# Nanobody design against a BCAM0308 family protein

The target was a BCAM0308 family protein from Stutzerimonas kunmingensis, possibly a single domain of it. The site was a patch of helix and loops next to a strand. All structures and effects described here came from prediction, and real binding may differ.

Target sequence: MIDASNAEEAICPACQRIAEDVSAGTIRLRGAFVKAHADELSGLIRNTEEKEKAEHPLERLMAISDEPDGLRVTTTGLHLARRIGHALEAAYDGDLKIHYDGEEYYVDVLWQRD

Starting nanobody: DVQLQESGGGSVQAGGSLTLSCTASGLTSNNYLTGWYRQAPGKERELIATILTDDYTSYKDSVQGRFIITRDNTGDNTKSTVTLQMNRLKPEDTAVYYCNTKELGRPGGTWGQGTRVTVSS

Predicted starting complex, target first:
Amino acid sequence: MIDASNAEEAICPACQRIAEDVSAGTIRLRGAFVKAHADELSGLIRNTEEKEKAEHPLERLMAISDEPDGLRVTTTGLHLARRIGHALEAAYDGDLKIHYDGEEYYVDVLWQRD
Amino acid sequence: DVQLQESGGGSVQAGGSLTLSCTASGLTSNNYLTGWYRQAPGKERELIATILTDDYTSYKDSVQGRFIITRDNTGDNTKSTVTLQMNRLKPEDTAVYYCNTKELGRPGGTWGQGTRVTVSS
């Protein structure tokens, strides 16, 4: 967990995560719908980041990667990851599962749609 | 591929100033982080300053208020120059300085070759 007590005089936690490639959020998109609509879904994901940045400037996408069974997305923060999951569910339904670990400061999001 | 060219290292007396530059070319997006690191002999490489494309900056305690990171984009989205203005230099600032540019949304990043800074008391 990043110690926020030193944030005022230290490299920002999001910048540190980007530099070290250590995400706080992971979103896995799975299913036939994902494979067929990857470009459309990537657009929704990037638009969601744009909205999130307006309120929380350090919530950033770190990577969007193709996987054999869908897409994998990583983020610097928990809030963006959850927001992406909810945006996917709101736009396309599917099955959304969110696992949040406050002690380890990460969130794991699975969205499934066939 | 992204390529970096660093410049600006050298020797100065304590209290002096130096300006380091890091020019990145071949960028594929306008969304990246540039970081300056330094490594003194026998120590771990440390991240000391960052700048994002929206000009959000952050600094390590040891350089806050003395070092200024800035970016100058010349209107070409495939090219960027990031500058580290180092003021009121101390002998403790002696190190090899490296820049690293990491495009957000893509894995990996690109390192420069390093430029040596020596501060004499």

Numbering runs sequentially along each chain. At the start, the nanobody's CDR2 lay against target Ile11, Cys12, Cys15, Leu58 and Arg60, CDR1 against Cys15 and Ile18, and CDR3 against Ile18, Asp21 and Met62. Each mutant of the nanobody was made from the running best and compared with it.

## The Cys12 loop and the Ile18 helix

For the Ser58Asp mutant, binding probably deteriorated sharply. Ser58, in CDR2, had nestled against target Ile11 and Cys12 and hydrogen-bonded to the Cys12 backbone. The mutant could not be placed reliably, perhaps because this close fit left no room for a larger side chain.

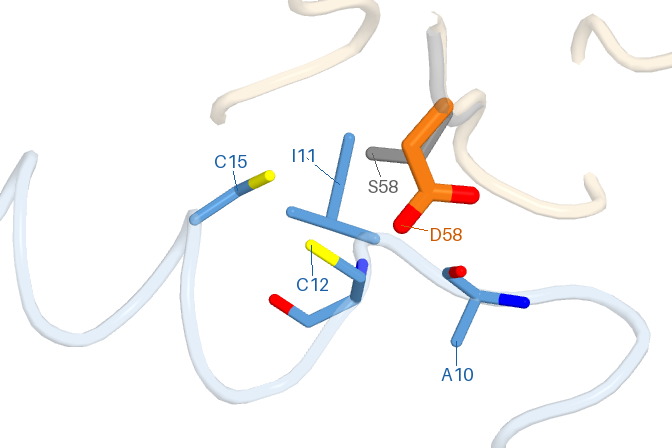
Ser58Asp laid onto the earlier pose near target Ile11, Cys12 and Cys15, with the old side chain gray, the new one orange and target residues blue. Each close-up shows one of several predicted models, with close polar atoms joined by dashes; some don't hold up in repeat predictions, and the text doesn't count them.

The predicted effect of Leu104Phe/Gly105Ile on binding was detrimental. In CDR3, Leu104 had rested on target Ile18, and Gly105 had formed a backbone-to-backbone hydrogen bond with target Met62. Both mutations added bulk, but no dependable pose emerged, and neither could be blamed alone.

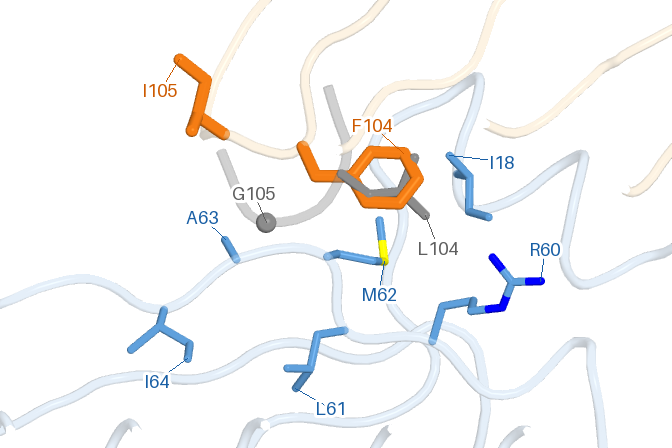
Leu104Phe/Gly105Ile near target Ile18, Leu61, Met62 and Ile64.

As a result of Lys102Arg, predicted affinity decreased. Lys102, in CDR3, had lain against target Ile18 and Asp21, whereas the mutant's placement was uncertain. Arginine kept the charge, so its broader tip may have been the difficulty.

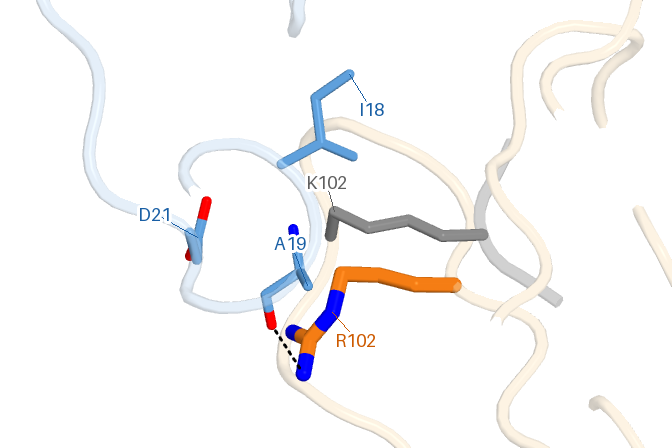
Lys102Arg near target Ile18, Ala19 and Asp21.

## Around target Arg60

For this binder, Asp54Glu/Tyr56Asn helped predicted binding, and the mutant became the running best. In CDR2, Asp54 had formed a salt bridge with target Arg60, but Glu54 made no lasting contact. Tyr56 had covered target Cys12 and Leu58, while Asn56 only grazed them and Cys15. Elsewhere, binder Asn31 gained a hydrogen bond to Arg60, and binder Lys102 gained hydrogen bonds to the backbone of target Ile18 and Ala19. The pair may have let the nanobody settle differently, though their separate contributions were unknown.

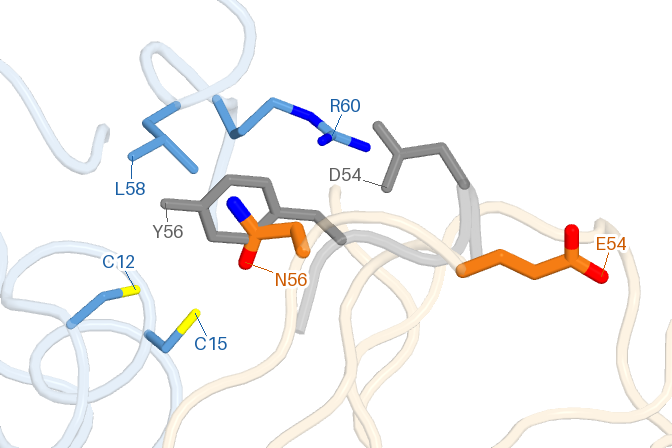
Asp54Glu/Tyr56Asn near target Cys12, Cys15, Leu58 and Arg60.

For the Leu104Glu mutant, binding probably became much weaker. Leu104 now lay against both target Ile18 and Arg60, and replacing it left no credible pose. Glutamate can pair with arginine, but that apparently did not make up for the lost nonpolar surface.

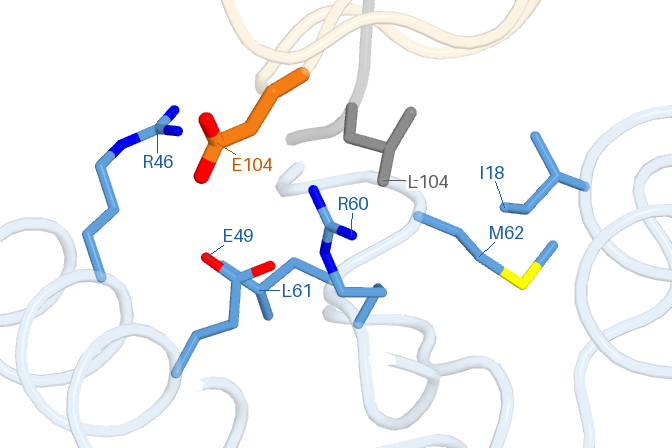
Leu104Glu laid onto the earlier pose near target Ile18, Arg60 and Leu61.

The modelled effect of Leu52Glu on binding was strongly detrimental. Leu52, in CDR2, had also leaned on target Arg60, and the mutant could not be positioned with confidence. An arginine's hydrocarbon stem offers a packing surface, which leucine's shape may have suited better.

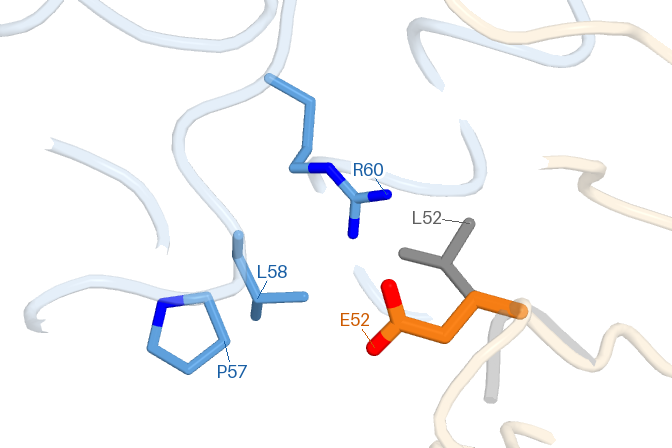
Leu52Glu laid onto the earlier pose near target Pro57, Leu58 and Arg60.

## CDR3 beside the target strand

As a result of Pro107Ala, predicted affinity increased, and the mutation was carried forward. Pro107 had only brushed target Ala63, and Ala107 had no consistent contact, although binder Asn31 gained a hydrogen bond to target Glu49. Removing proline's backbone constraint may have relaxed CDR3, but the local contacts did not explain the gain.

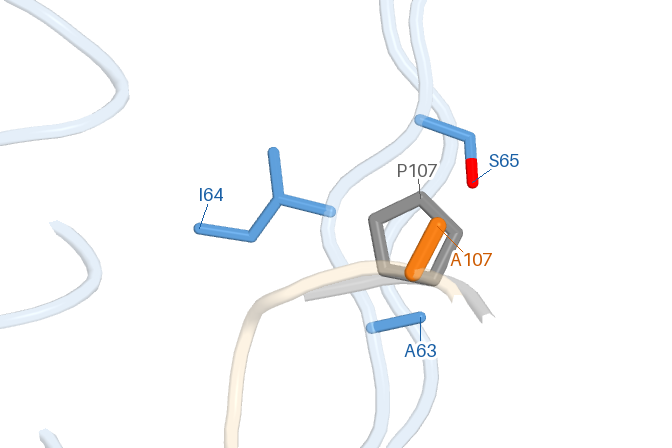
Pro107Ala near target Ala63, Ile64 and Ser65.

For this binder, Gly105Thr/Arg106Asp greatly hindered predicted binding. The Gly105 backbone had hydrogen-bonded to target Arg46 and Met62, while binder Arg106 sat close to the like-charged Arg46. Reversing that charge might have eased repulsion, yet the mutant had no reliable pose. Threonine's branching near the backbone could have interfered, but the two effects were inseparable.

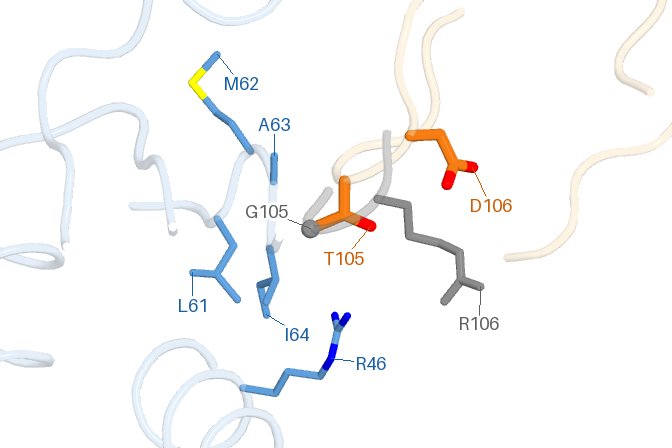
Gly105Thr/Arg106Asp near target Arg46, Leu61 and Met62.

For the Ser58Ile/Leu104Ile mutant, binding probably deteriorated severely. The pair removed the serine fitted against target Ile11 and Cys12 and reshaped the side chain touching Ile18 and Arg60. No trustworthy complex was obtained to show which mattered.

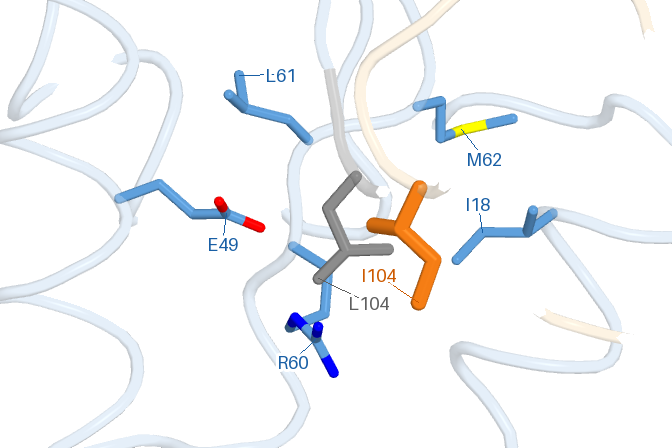
The Leu104Ile mutation of this pair near target Ile18, Arg60 and Leu61.

The computed effect of Leu104Ile alone on binding was also highly detrimental. Ile104 touched target Leu61 and made a backbone hydrogen bond to Arg46, giving up leucine's contacts with Ile18 and Arg60. Because the two residues are isomers, shape seemed to matter here as well as nonpolar character. This mutation could have accounted for the preceding loss by itself.

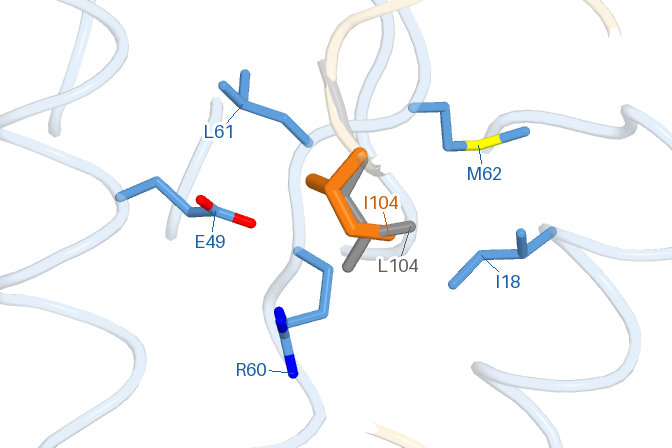
Leu104Ile near target Ile18, Arg60, Leu61 and Met62.

## The surface from Cys12 to Arg60

As a result of Leu52Ile, predicted affinity fell steeply. Leu52 had been seated against target Cys15 and Arg60, but Ile52 only skimmed Ile18, Leu58 and Arg60. Binder Lys102 came to touch target Ala19 but lost its hydrogen bonds to the Ile18 and Ala19 backbone, and the bond from binder Asn31 to target Glu49 disappeared. Branching closer to the backbone may have shifted the whole fit.

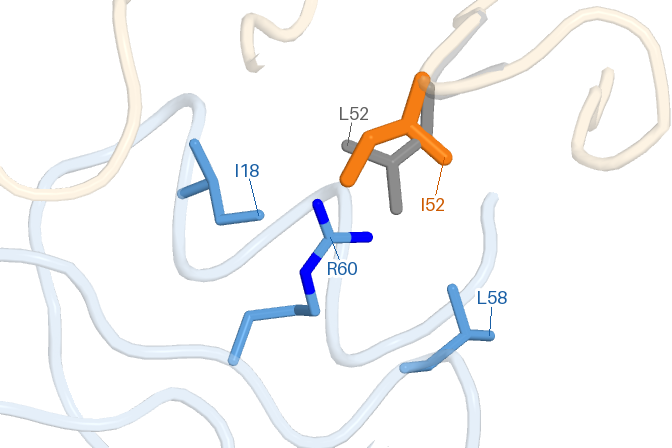
Leu52Ile near target Ile18, Leu58 and Arg60, with the old binder laid onto the new pose.

For this binder, now carrying Ala107, Leu104Glu again hindered predicted binding severely. The leucine's contacts with target Ile18 and Arg60 gave way to an uncertain pose, so the change in CDR3 had not made glutamate acceptable.

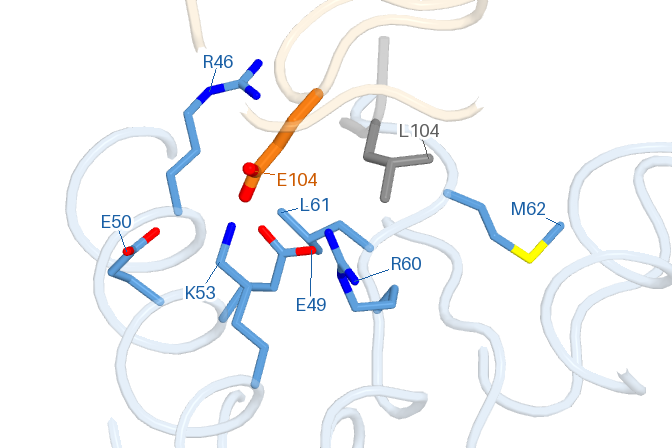
Leu104Glu laid onto the earlier pose near target Arg46, Glu49, Arg60 and Leu61.

For the Ser58Asn mutant, binding probably worsened greatly. Serine's fit against target Ile11 and Cys12, with its hydrogen bond to the Cys12 backbone, was replaced by no clear arrangement. Neutral asparagine fared as poorly as aspartate, suggesting a limit on size or geometry beyond any effect of charge.

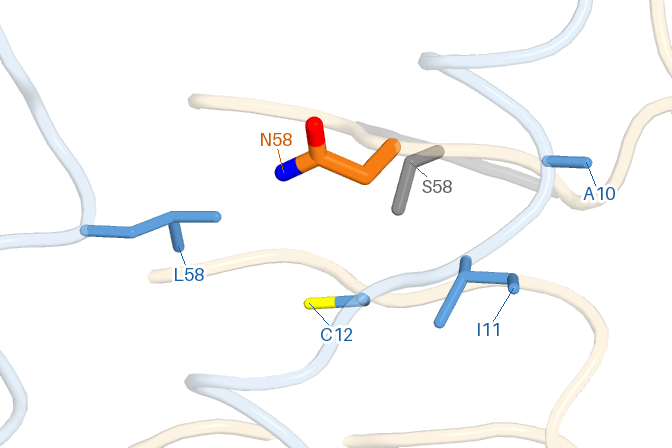
Ser58Asn near target Ala10, Ile11, Cys12 and Leu58.

## Opposite target Met62

The predicted effect of Gly105Ser on binding was strongly detrimental. Like glycine, Ser105 hydrogen-bonded to target Arg46 and to the Met62 backbone. Binder Leu33 gained contact with target Ala19, while binder Asn31 lost its bond to Glu49. These modest changes did not explain so large a loss.

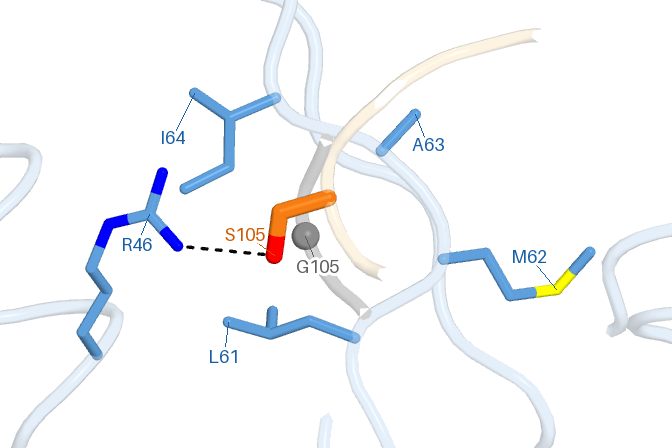
Gly105Ser near target Arg46, Leu61 and Met62.

As a result of Gly105Leu, predicted affinity increased, giving a new running best. Leu105 gave up the bond to target Arg46, kept the Met62 backbone bond and added side-chain contacts with Leu61, Ala63 and Ile64. Binder Leu33, Leu52 and Asn56 also gained contact with target Ala19, Ile18 and Leu58, respectively. The bond from binder Asn31 to target Glu49 was lost here too, so it appeared dispensable. Leucine probably filled a nonpolar patch that serine could not. Isoleucine and threonine branch nearer the backbone and may fit less well, but both had been tried only with other mutations.

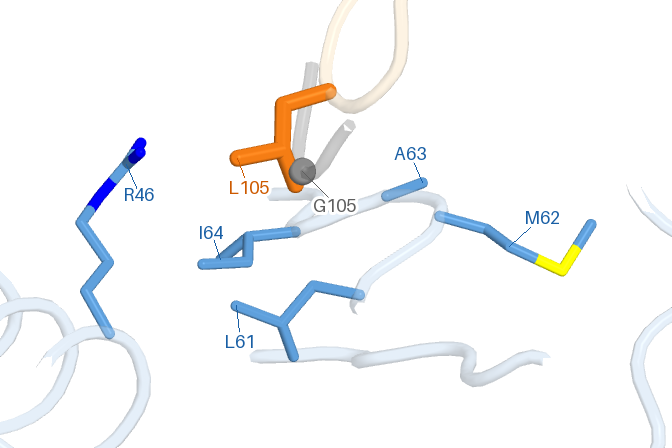
Gly105Leu near target Leu61, Met62, Ala63 and Ile64.

## CDR1 and CDR2 against Cys15 and Leu58

For this binder, Leu33Asp/Thr50Ile hindered predicted binding badly. Leu33, in CDR1, had covered target Cys15, Ile18 and Ala19, and Thr50, in CDR2, had met Ile11 and Cys15. The mutant had no convincing pose. Burying a charge against the nonpolar helix was a plausible cause, as was crowding by isoleucine.

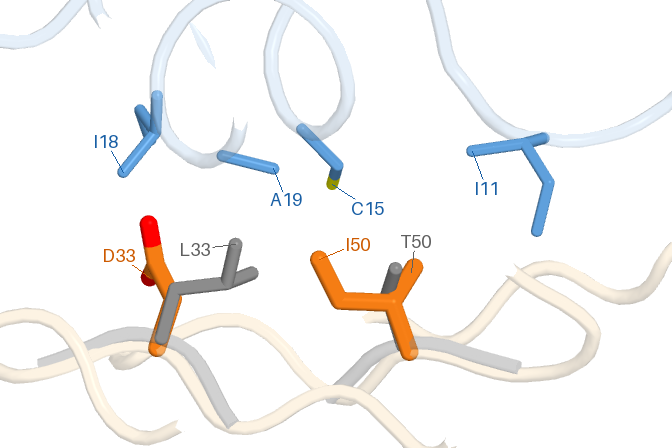
Leu33Asp/Thr50Ile laid onto the earlier pose near target Ile11, Cys15, Ile18 and Ala19.

For the Asn31Ser/Asn56Phe mutant, binding probably deteriorated. Ser31 retained the hydrogen bond to target Arg60, and Phe56 retained contact with target Leu58. Binder Leu105 gained contact with target Met62, but binder Leu52 came away from Arg60. That separation may have contributed, though neither mutation was tested alone.

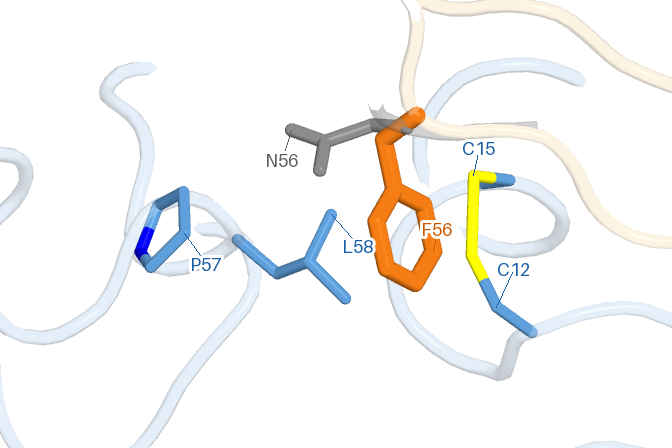
The Asn56Phe mutation of this pair near target Cys12, Cys15, Pro57 and Leu58.

## The interface as a whole

The best design overall carried Asp54Glu/Tyr56Asn/Gly105Leu/Pro107Ala. It was predicted to bind far better than the starting nanobody, with a confidently modelled interface.

Final nanobody: DVQLQESGGGSVQAGGSLTLSCTASGLTSNNYLTGWYRQAPGKERELIATILTEDNTSYKDSVQGRFIITRDNTGDNTKSTVTLQMNRLKPEDTAVYYCNTKELLRAGGTWGQGTRVTVSS

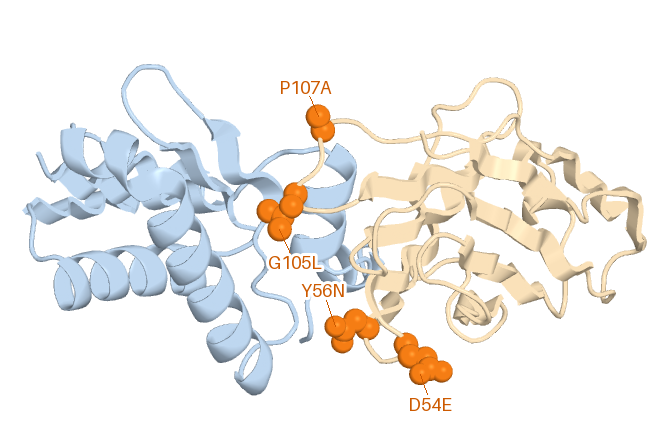
The final complex, with the target pale blue, the binder pale orange and side chains that differ from the start shown as orange spheres.

The predictions favored a largely nonpolar interface built on binder leucines: Leu33 against target Cys15, Ile18 and Ala19, Leu52 and Leu104 against Ile18 and Arg60, and Leu105 against Leu61, Ala63 and Ile64. Hydrogen bonds joined binder Ser58 to the target Cys12 backbone, Asn31 to Arg60, and the Leu105 backbone to that of Met62. Binder Leu47 and Thr50 covered target Ile11, Lys102 lay against Ile18, and framework Asp61 touched Glu8.

They also favored keeping the small serine at binder position 58, lysine over arginine at 102, and alanine over proline at 107. Both designs compared that had an aromatic residue at 56 fell short of their asparagine counterparts, though a second mutation was involved each time, and the original salt bridge to target Arg60 was not required. The predictions argued against glutamate or even isoleucine at 52 and 104, aspartate or asparagine at 58, and serine at 105.